# Shaping a nanobody interface against a Victivallis sugar phosphate isomerase/epimerase

The nanobody covers a surface of its target, a sugar phosphate isomerase/epimerase from Victivallis, that consists mostly of loops, with a short stretch of strand. Charged side chains lie there among prolines, histidines and a tryptophan. Every structure and binding effect described here is computed rather than measured.

Target sequence: MQDQHRWGISTLGCPELSLPEAAALAERFGFRLLELRALSGNCKLASNLKLPENAGEFRRLAGEGRITLLGSGFGLSDPEADFCELEELSEIADAAGIAHIRIFGGMPFEHPVDDAAVAAARRNLKRYRALGRRCRLALETHDGYSSAAKCTELFRRLGEPLPVVWDVHHTVNIGGEPFRESFGLLKENVIEVHLKDSRVESGRRLACLPAEGDFPAADFLAFLAEHSPATPVIFEYEKLWEPHLPPLETALEAFRKNWMRPA

Starting nanobody: EVQLVESGGGVVQPGGSLRLSCVASRIIYIPFDIAWYRQTPGNQRDWLATINYSGSKYYADSVKGRFTVSRDNAKNTVYLQMNSLRPEDTALYYCRDDENEYWGQGTLVTVSS

Numbering runs sequentially along each chain and follows no antibody scheme. CDR1, CDR2 and CDR3 are the binder's variable loops. Each mutant is made from and compared with the current lead, initially the starting nanobody.

## 1. Binder positions 29 and 56

Changing tyrosine 29 to glycine and serine 56 to alanine is predicted to destabilize the complex greatly. In the current lead, Ser56 of CDR2 hydrogen-bonds to target Asp78, while Tyr29 of CDR1 has no lasting contact. Alanine lacks the hydroxyl for that bond and glycine may loosen CDR1, but the mutant cannot be placed reliably, so either explanation is tentative.

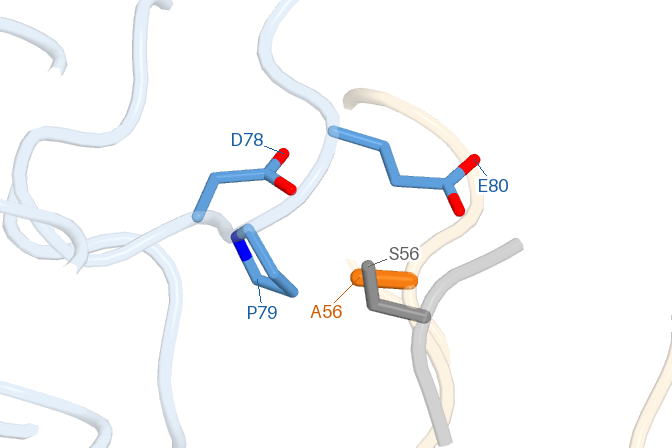
Serine 56 (gray) to alanine (orange), beside target Asp78, Pro79 and Glu80 (blue). Each close-up shows one of several predicted models, with close polar atoms joined by dashes; the discussion ignores those that don't recur across predictions.

## 2. Binder positions 29 and 58

With tyrosine 29 to arginine and tyrosine 58 to leucine, predicted affinity decreases sharply. Binder Tyr58, in CDR2, hydrogen-bonds to the backbone of target Gly106 and rests against target Met107, Pro108 and His111. Leucine offers neither a ring nor a hydroxyl, which may explain why no dependable binding geometry emerges.

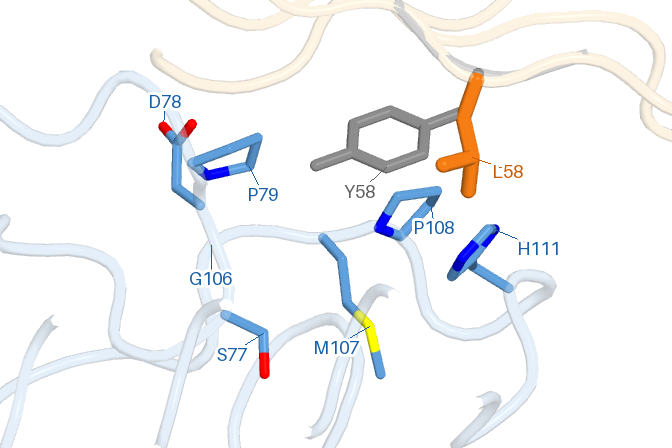
Tyrosine 58 to leucine, overlaid on the earlier pose near target Gly106, Met107, Pro108 and His111.

## 3. Binder positions 29 and 58

The mutant carrying tyrosine 29 to phenylalanine and tyrosine 58 to lysine scores far below the current lead. Its placement is again uncertain. Phenylalanine removes only a hydroxyl from a residue with no regular target partner, so the loss of binder Tyr58 is the likelier cause. The starting design remains the current lead.

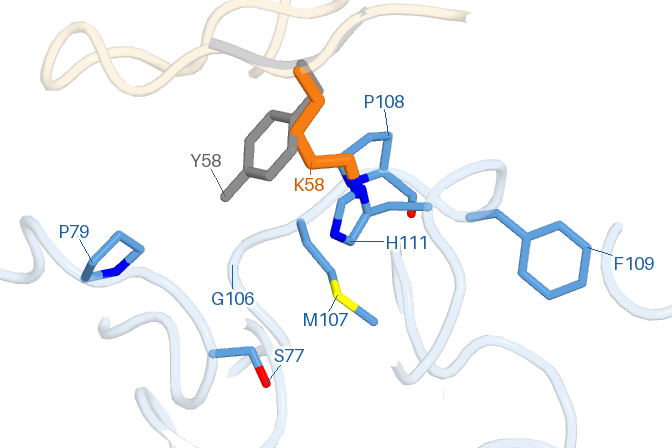
Tyrosine 58 to lysine, overlaid on the earlier pose near target Gly106, Pro108 and His111.

## 4. Binder positions 30, 31, 52 and 101

Together, isoleucine 30 to glutamate, proline 31 to tyrosine, asparagine 52 to leucine and glutamate 101 to aspartate are predicted to stabilize the complex. In CDR1, position 30 stays unengaged, but Tyr31 reaches target Cys43 and Trp241, offering an aromatic face where proline had no consistent contact. Target Trp241 also gains binder Ile27 as a neighbour, while binder Glu99 shifts its packing to target His142.

In CDR2, Leu52 trades a hydrogen bond to the backbone of target Gly106 for packing against that residue and target Asp78. In CDR3, Asp101 settles against the oppositely charged target Arg205, which glutamate only grazed. No edit can be credited alone, and all four are carried forward.

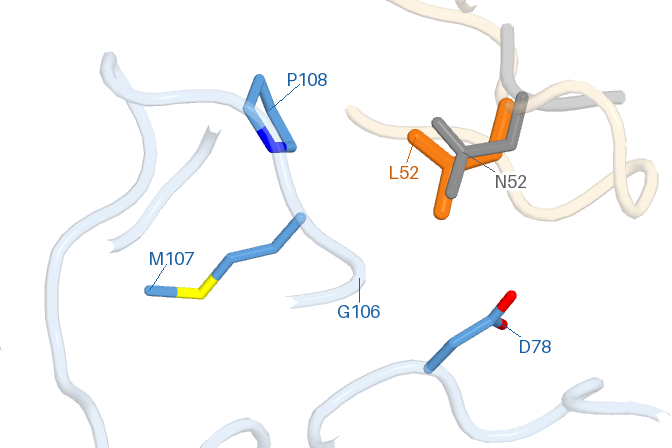
Asparagine 52 to leucine, with target Asp78, Gly106, Met107 and Pro108.

## 5. Binder positions 50 and 99

After the edits threonine 50 to isoleucine and glutamate 99 to asparagine, the nanobody is predicted to bind much more weakly. Either side chain at position 50 of CDR2 touches target Pro108. In CDR3, Asn99 stays against target His142 but loses glutamate's hydrogen bond to it. That bond may outweigh any relief of repulsion from target Glu238, although the bulkier isoleucine could also be responsible.

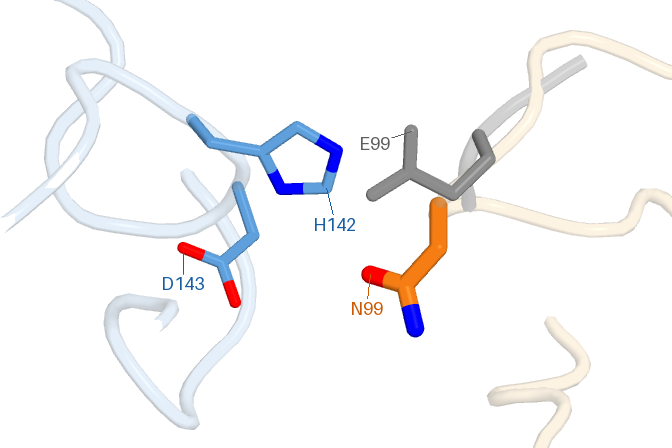
Glutamate 99 to asparagine near target His142 and Asp143, with the earlier binder overlaid on the new pose.

## 6. Binder positions 28 and 29

With isoleucine 28 to glycine and tyrosine 29 to phenylalanine, predicted affinity increases. Neither old side chain engaged the target steadily; Phe29 still does not, and Gly28 merely brushes target Trp241. Elsewhere, binder Arg26 gains a hydrogen bond to the backbone of target Trp241 as binder Ile27 leaves that residue, and binder Asp101 gains one to the backbone of target Arg205. Glycine's flexibility may let CDR1 resettle. Both edits are kept, and the tolerance of Phe29 here further implicates Lys58 in mutant 3.

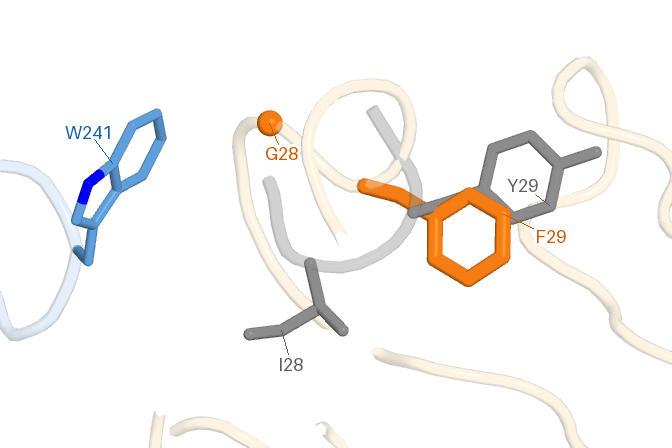
Isoleucine 28 to glycine and tyrosine 29 to phenylalanine near target Trp241, with the earlier binder overlaid on the new pose.

## 7. Binder positions 53 and 100

The mutant with tyrosine 53 to alanine and asparagine 100 to histidine is predicted to bind more tightly. In CDR2, Ala53 gives up tyrosine's hydrogen bond to the backbone of target Gly73. In CDR3, Asn100 only skimmed the surface, whereas His100 hydrogen-bonds to target Glu238 and lies against target Trp241 and Glu242. A ring that can donate a hydrogen bond plausibly suits this acidic, aromatic patch, though the two effects are not separated. Both edits enter the current lead.

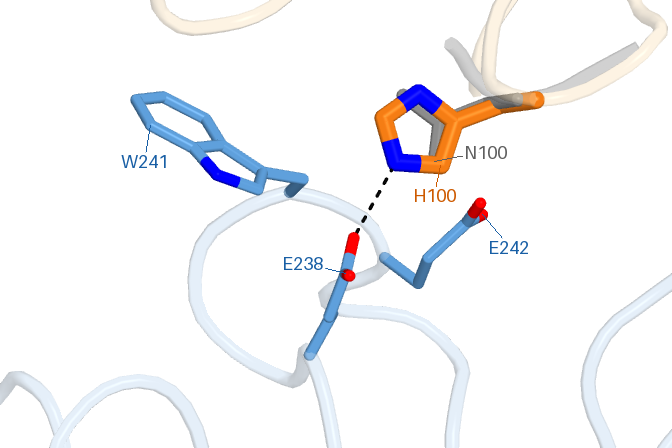
Asparagine 100 to histidine, with target Glu238, Trp241 and Glu242.

## 8. Binder positions 32 and 99

Editing phenylalanine 32 to leucine and glutamate 99 to lysine is predicted to destabilize the complex. In CDR1, Leu32 preserves contact with target Trp241. Binder Lys99 lies against target Phe104 and His142 but lacks the hydrogen bond to the histidine, as in mutant 5. Binder Tyr31 also loses target Cys43, and binder Asp101 loses target Arg204 and its backbone bond to target Arg205. Reversing the charge near target Glu238 apparently does not compensate.

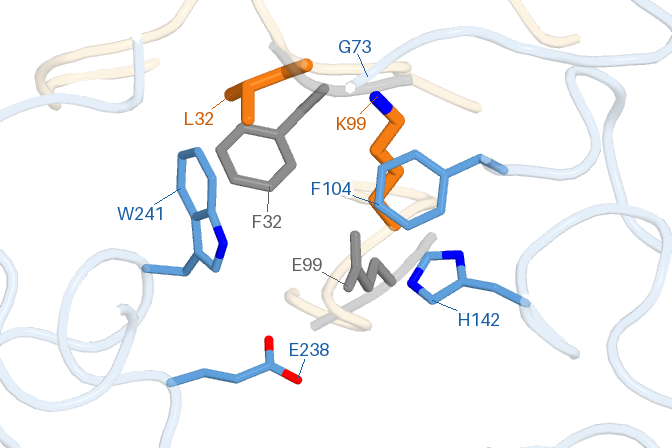
Glutamate 99 to lysine and phenylalanine 32 to leucine, with target Phe104, His142, Glu238 and Trp241.

## 9. Binder positions 26 and 58

Combining arginine 26 to phenylalanine with tyrosine 58 to arginine decreases predicted affinity greatly. Binder Phe26 loses the bond to target Trp241. Binder Arg58 hydrogen-bonds to the backbone at target Ser77 and Gly106 and keeps target Pro108, but no longer covers target Met107 or His111. Binder His100 also switches its bond from target Glu238 to Glu242. Extra hydrogen bonding seems a poor substitute for the tyrosine ring's packing.

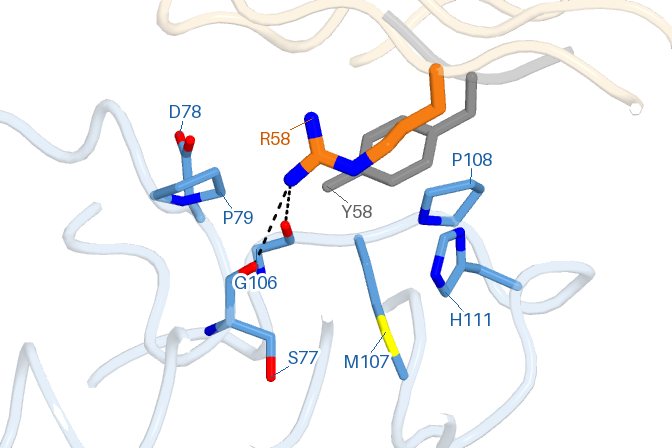
Tyrosine 58 to arginine, with target Ser77, Gly106, Met107, Pro108 and His111.

## 10. Binder positions 54 and 56

Serine 54 to threonine and serine 56 to tyrosine leave predicted affinity essentially unchanged. In CDR2, Thr54 retains serine's hydrogen bond to target Asp78 and contact with target Glu80, and adds packing against the aspartate. Binder Tyr56 exchanges its bond to target Asp78 for contact with target Pro79 and Glu80. The new packing may offset the lost bond. Neither edit is adopted.

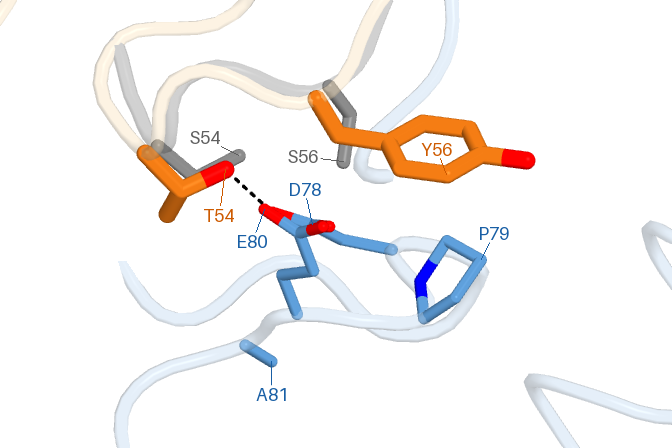
Serine 54 to threonine and serine 56 to tyrosine, with target Asp78, Pro79 and Glu80.

## 11. Binder positions 26 and 58

With arginine 26 to glycine and tyrosine 58 to valine, the design scores far below the current lead. Binder Gly26 forfeits the bond to target Trp241. Binder Val58 still touches target Pro108 and His111, but loses target Met107 and the backbone bond to target Gly106. A short, nonpolar side chain appears to do only part of tyrosine's job.

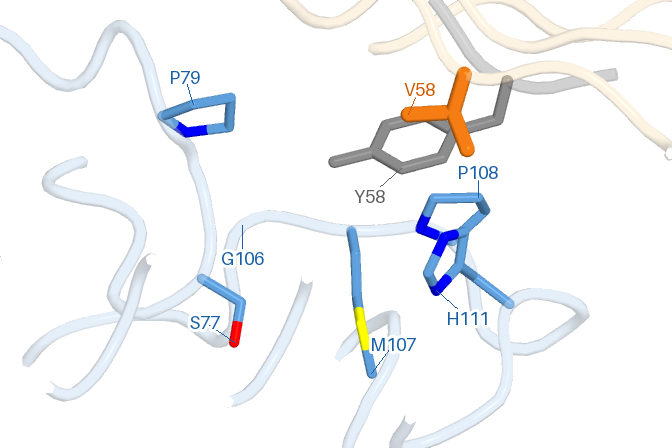
Tyrosine 58 to valine, with target Gly106, Met107, Pro108 and His111.

## 12. Binder positions 26 and 56

The mutant bearing arginine 26 to glycine and serine 56 to glutamine is predicted to bind more weakly. Binder Gly26 again disengages, and binder Gln56 lies along target Pro79 and Glu80 without serine's bond to target Asp78. Since mutant 11 shares the glycine and falls further, valine at 58 appears costlier than glutamine at 56.

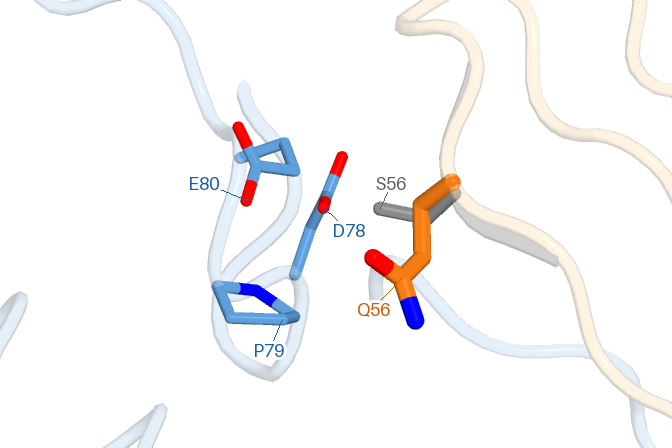
Serine 56 to glutamine, with target Asp78, Pro79 and Glu80.

## 13. Binder positions 31 and 32

On changing tyrosine 31 to valine and phenylalanine 32 to isoleucine, predicted affinity decreases. Binder Val31 loses target Cys43 and scarcely reaches target Trp241, although binder Ile32 still meets the tryptophan. Some CDR2 and CDR3 packing also disappears. These smaller, branched side chains probably cover the broad indole less well than aromatic rings do.

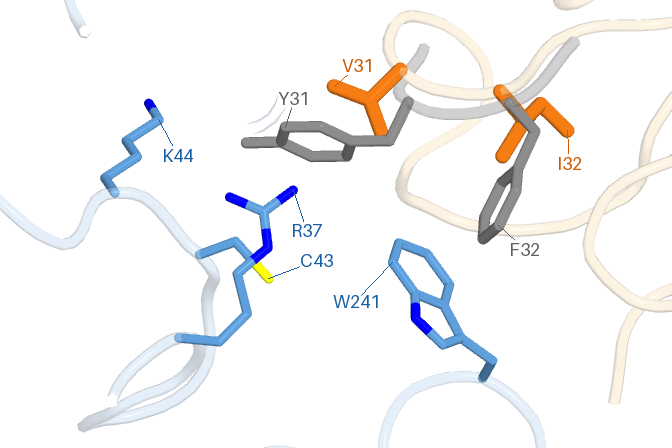
Tyrosine 31 to valine and phenylalanine 32 to isoleucine, with target Cys43, Lys44 and Trp241.

## 14. Binder positions 26 and 31

Arginine 26 to proline, paired with tyrosine 31 to phenylalanine, is predicted to destabilize the complex. Proline cannot donate arginine's hydrogen bond to target Trp241. Binder Phe31 stays on that tryptophan but loses target Cys43, suggesting that the tyrosine hydroxyl supplies useful reach. Either loss could account for the result.

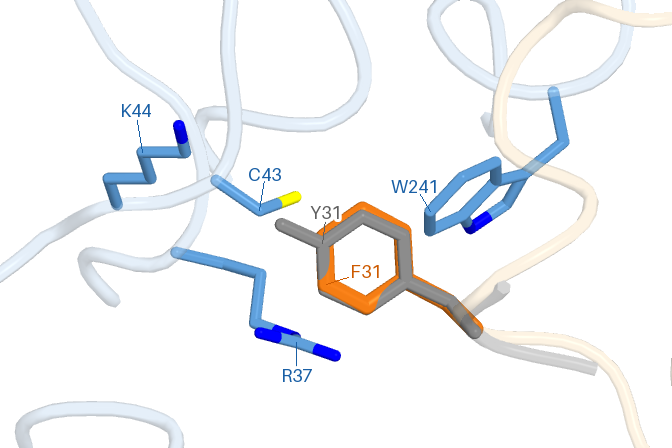
Tyrosine 31 to phenylalanine, with target Cys43, Lys44 and Trp241.

## 15. Binder positions 27 and 58

With isoleucine 27 to valine and tyrosine 58 to glycine, the nanobody is predicted to bind far more weakly. In the current lead, binder Ile27 rests on target Pro243 and binder Tyr58 on the target's Gly106 loop. The mutant's own contacts are too uncertain to describe, but removing the whole tyrosine side chain probably matters more than trimming the isoleucine.

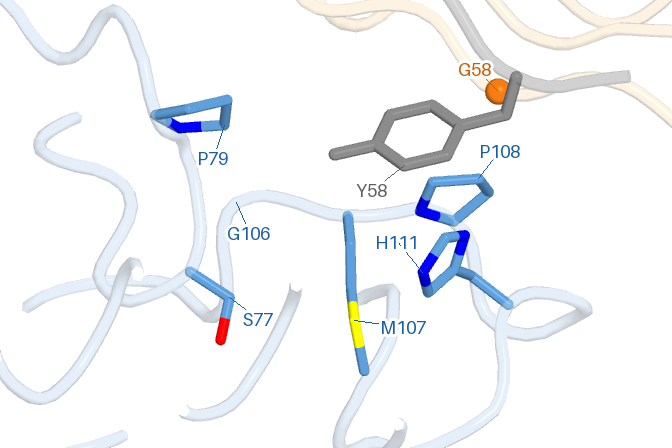
Tyrosine 58 to glycine, with target Gly106, Met107, Pro108 and His111.

## 16. Binder positions 32 and 54

The combination of phenylalanine 32 to leucine and serine 54 to threonine scores below the current lead. Binder Thr54 keeps the bond to target Asp78, as in the neutral mutant 10, so suspicion falls on binder Leu32, which here loses target Trp241. Leucine kept that contact in mutant 8, so it may simply be a less dependable partner than phenylalanine.

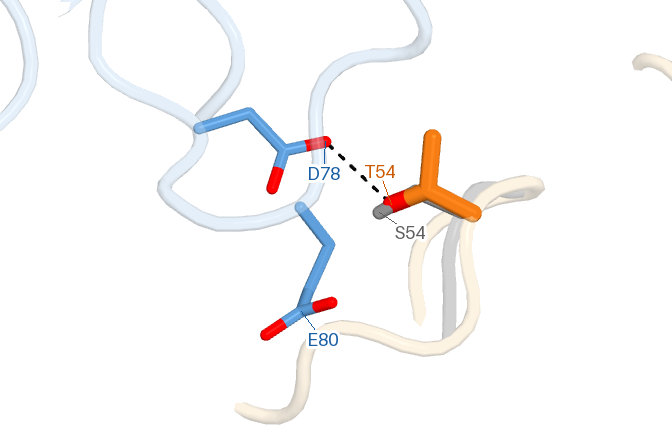
Serine 54 to threonine, with target Asp78 and Glu80.

## What the target wants from a binder

The best design is mutant 7, which accumulates the edits of mutants 4, 6 and 7. It scores far above the starting nanobody, and its interface is modelled with confidence.

Final nanobody: EVQLVESGGGVVQPGGSLRLSCVASRIGFEYFDIAWYRQTPGNQRDWLATILASGSKYYADSVKGRFTVSRDNAKNTVYLQMNSLRPEDTALYYCRDDEHDYWGQGTLVTVSS

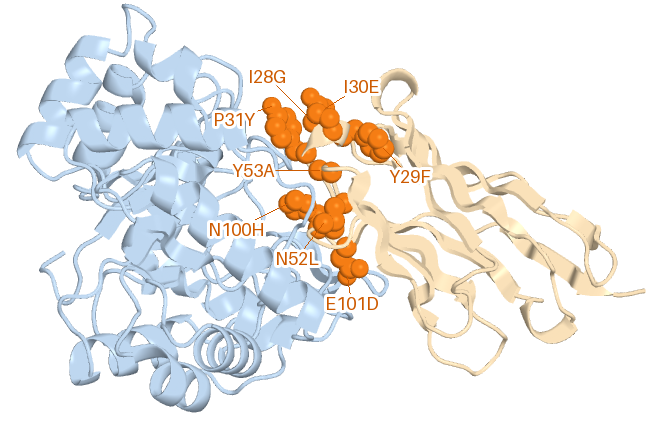
The final complex, with the target pale blue, the binder pale orange and side chains that differ from the start as orange spheres.

The predictions most consistently favor tyrosine at binder position 58, where it both hydrogen-bonds to the target's Gly106 backbone and packs against the adjoining loop. Every mutant replacing it falls steeply, though each carries a second edit. Nearby, the favored design has a nonpolar Leu52 and a small hydroxyl side chain at 54 for target Asp78. Binder position 56 seems able to trade its hydrogen bond for aromatic packing. The unedited framework residues Tyr37 and Trp47 meet target Glu110, and framework Trp103 meets target Arg204.

Around target Trp241, the predictions favor binder Tyr31 and Phe32 for aromatic packing, Arg26 as a donor to the target backbone, and possibly a flexible Gly28. In CDR3, they favor Glu99 bonded to target His142, His100 bonded to target Glu238, and Asp101 against target Arg205.

Because the edits come in groups, these preferences remain inferences. The predictions argue against replacing binder Tyr58 or Arg26, shrinking the rings at 31 and 32, or giving up the hydrogen bond of Glu99 to remove a nearby charge repulsion.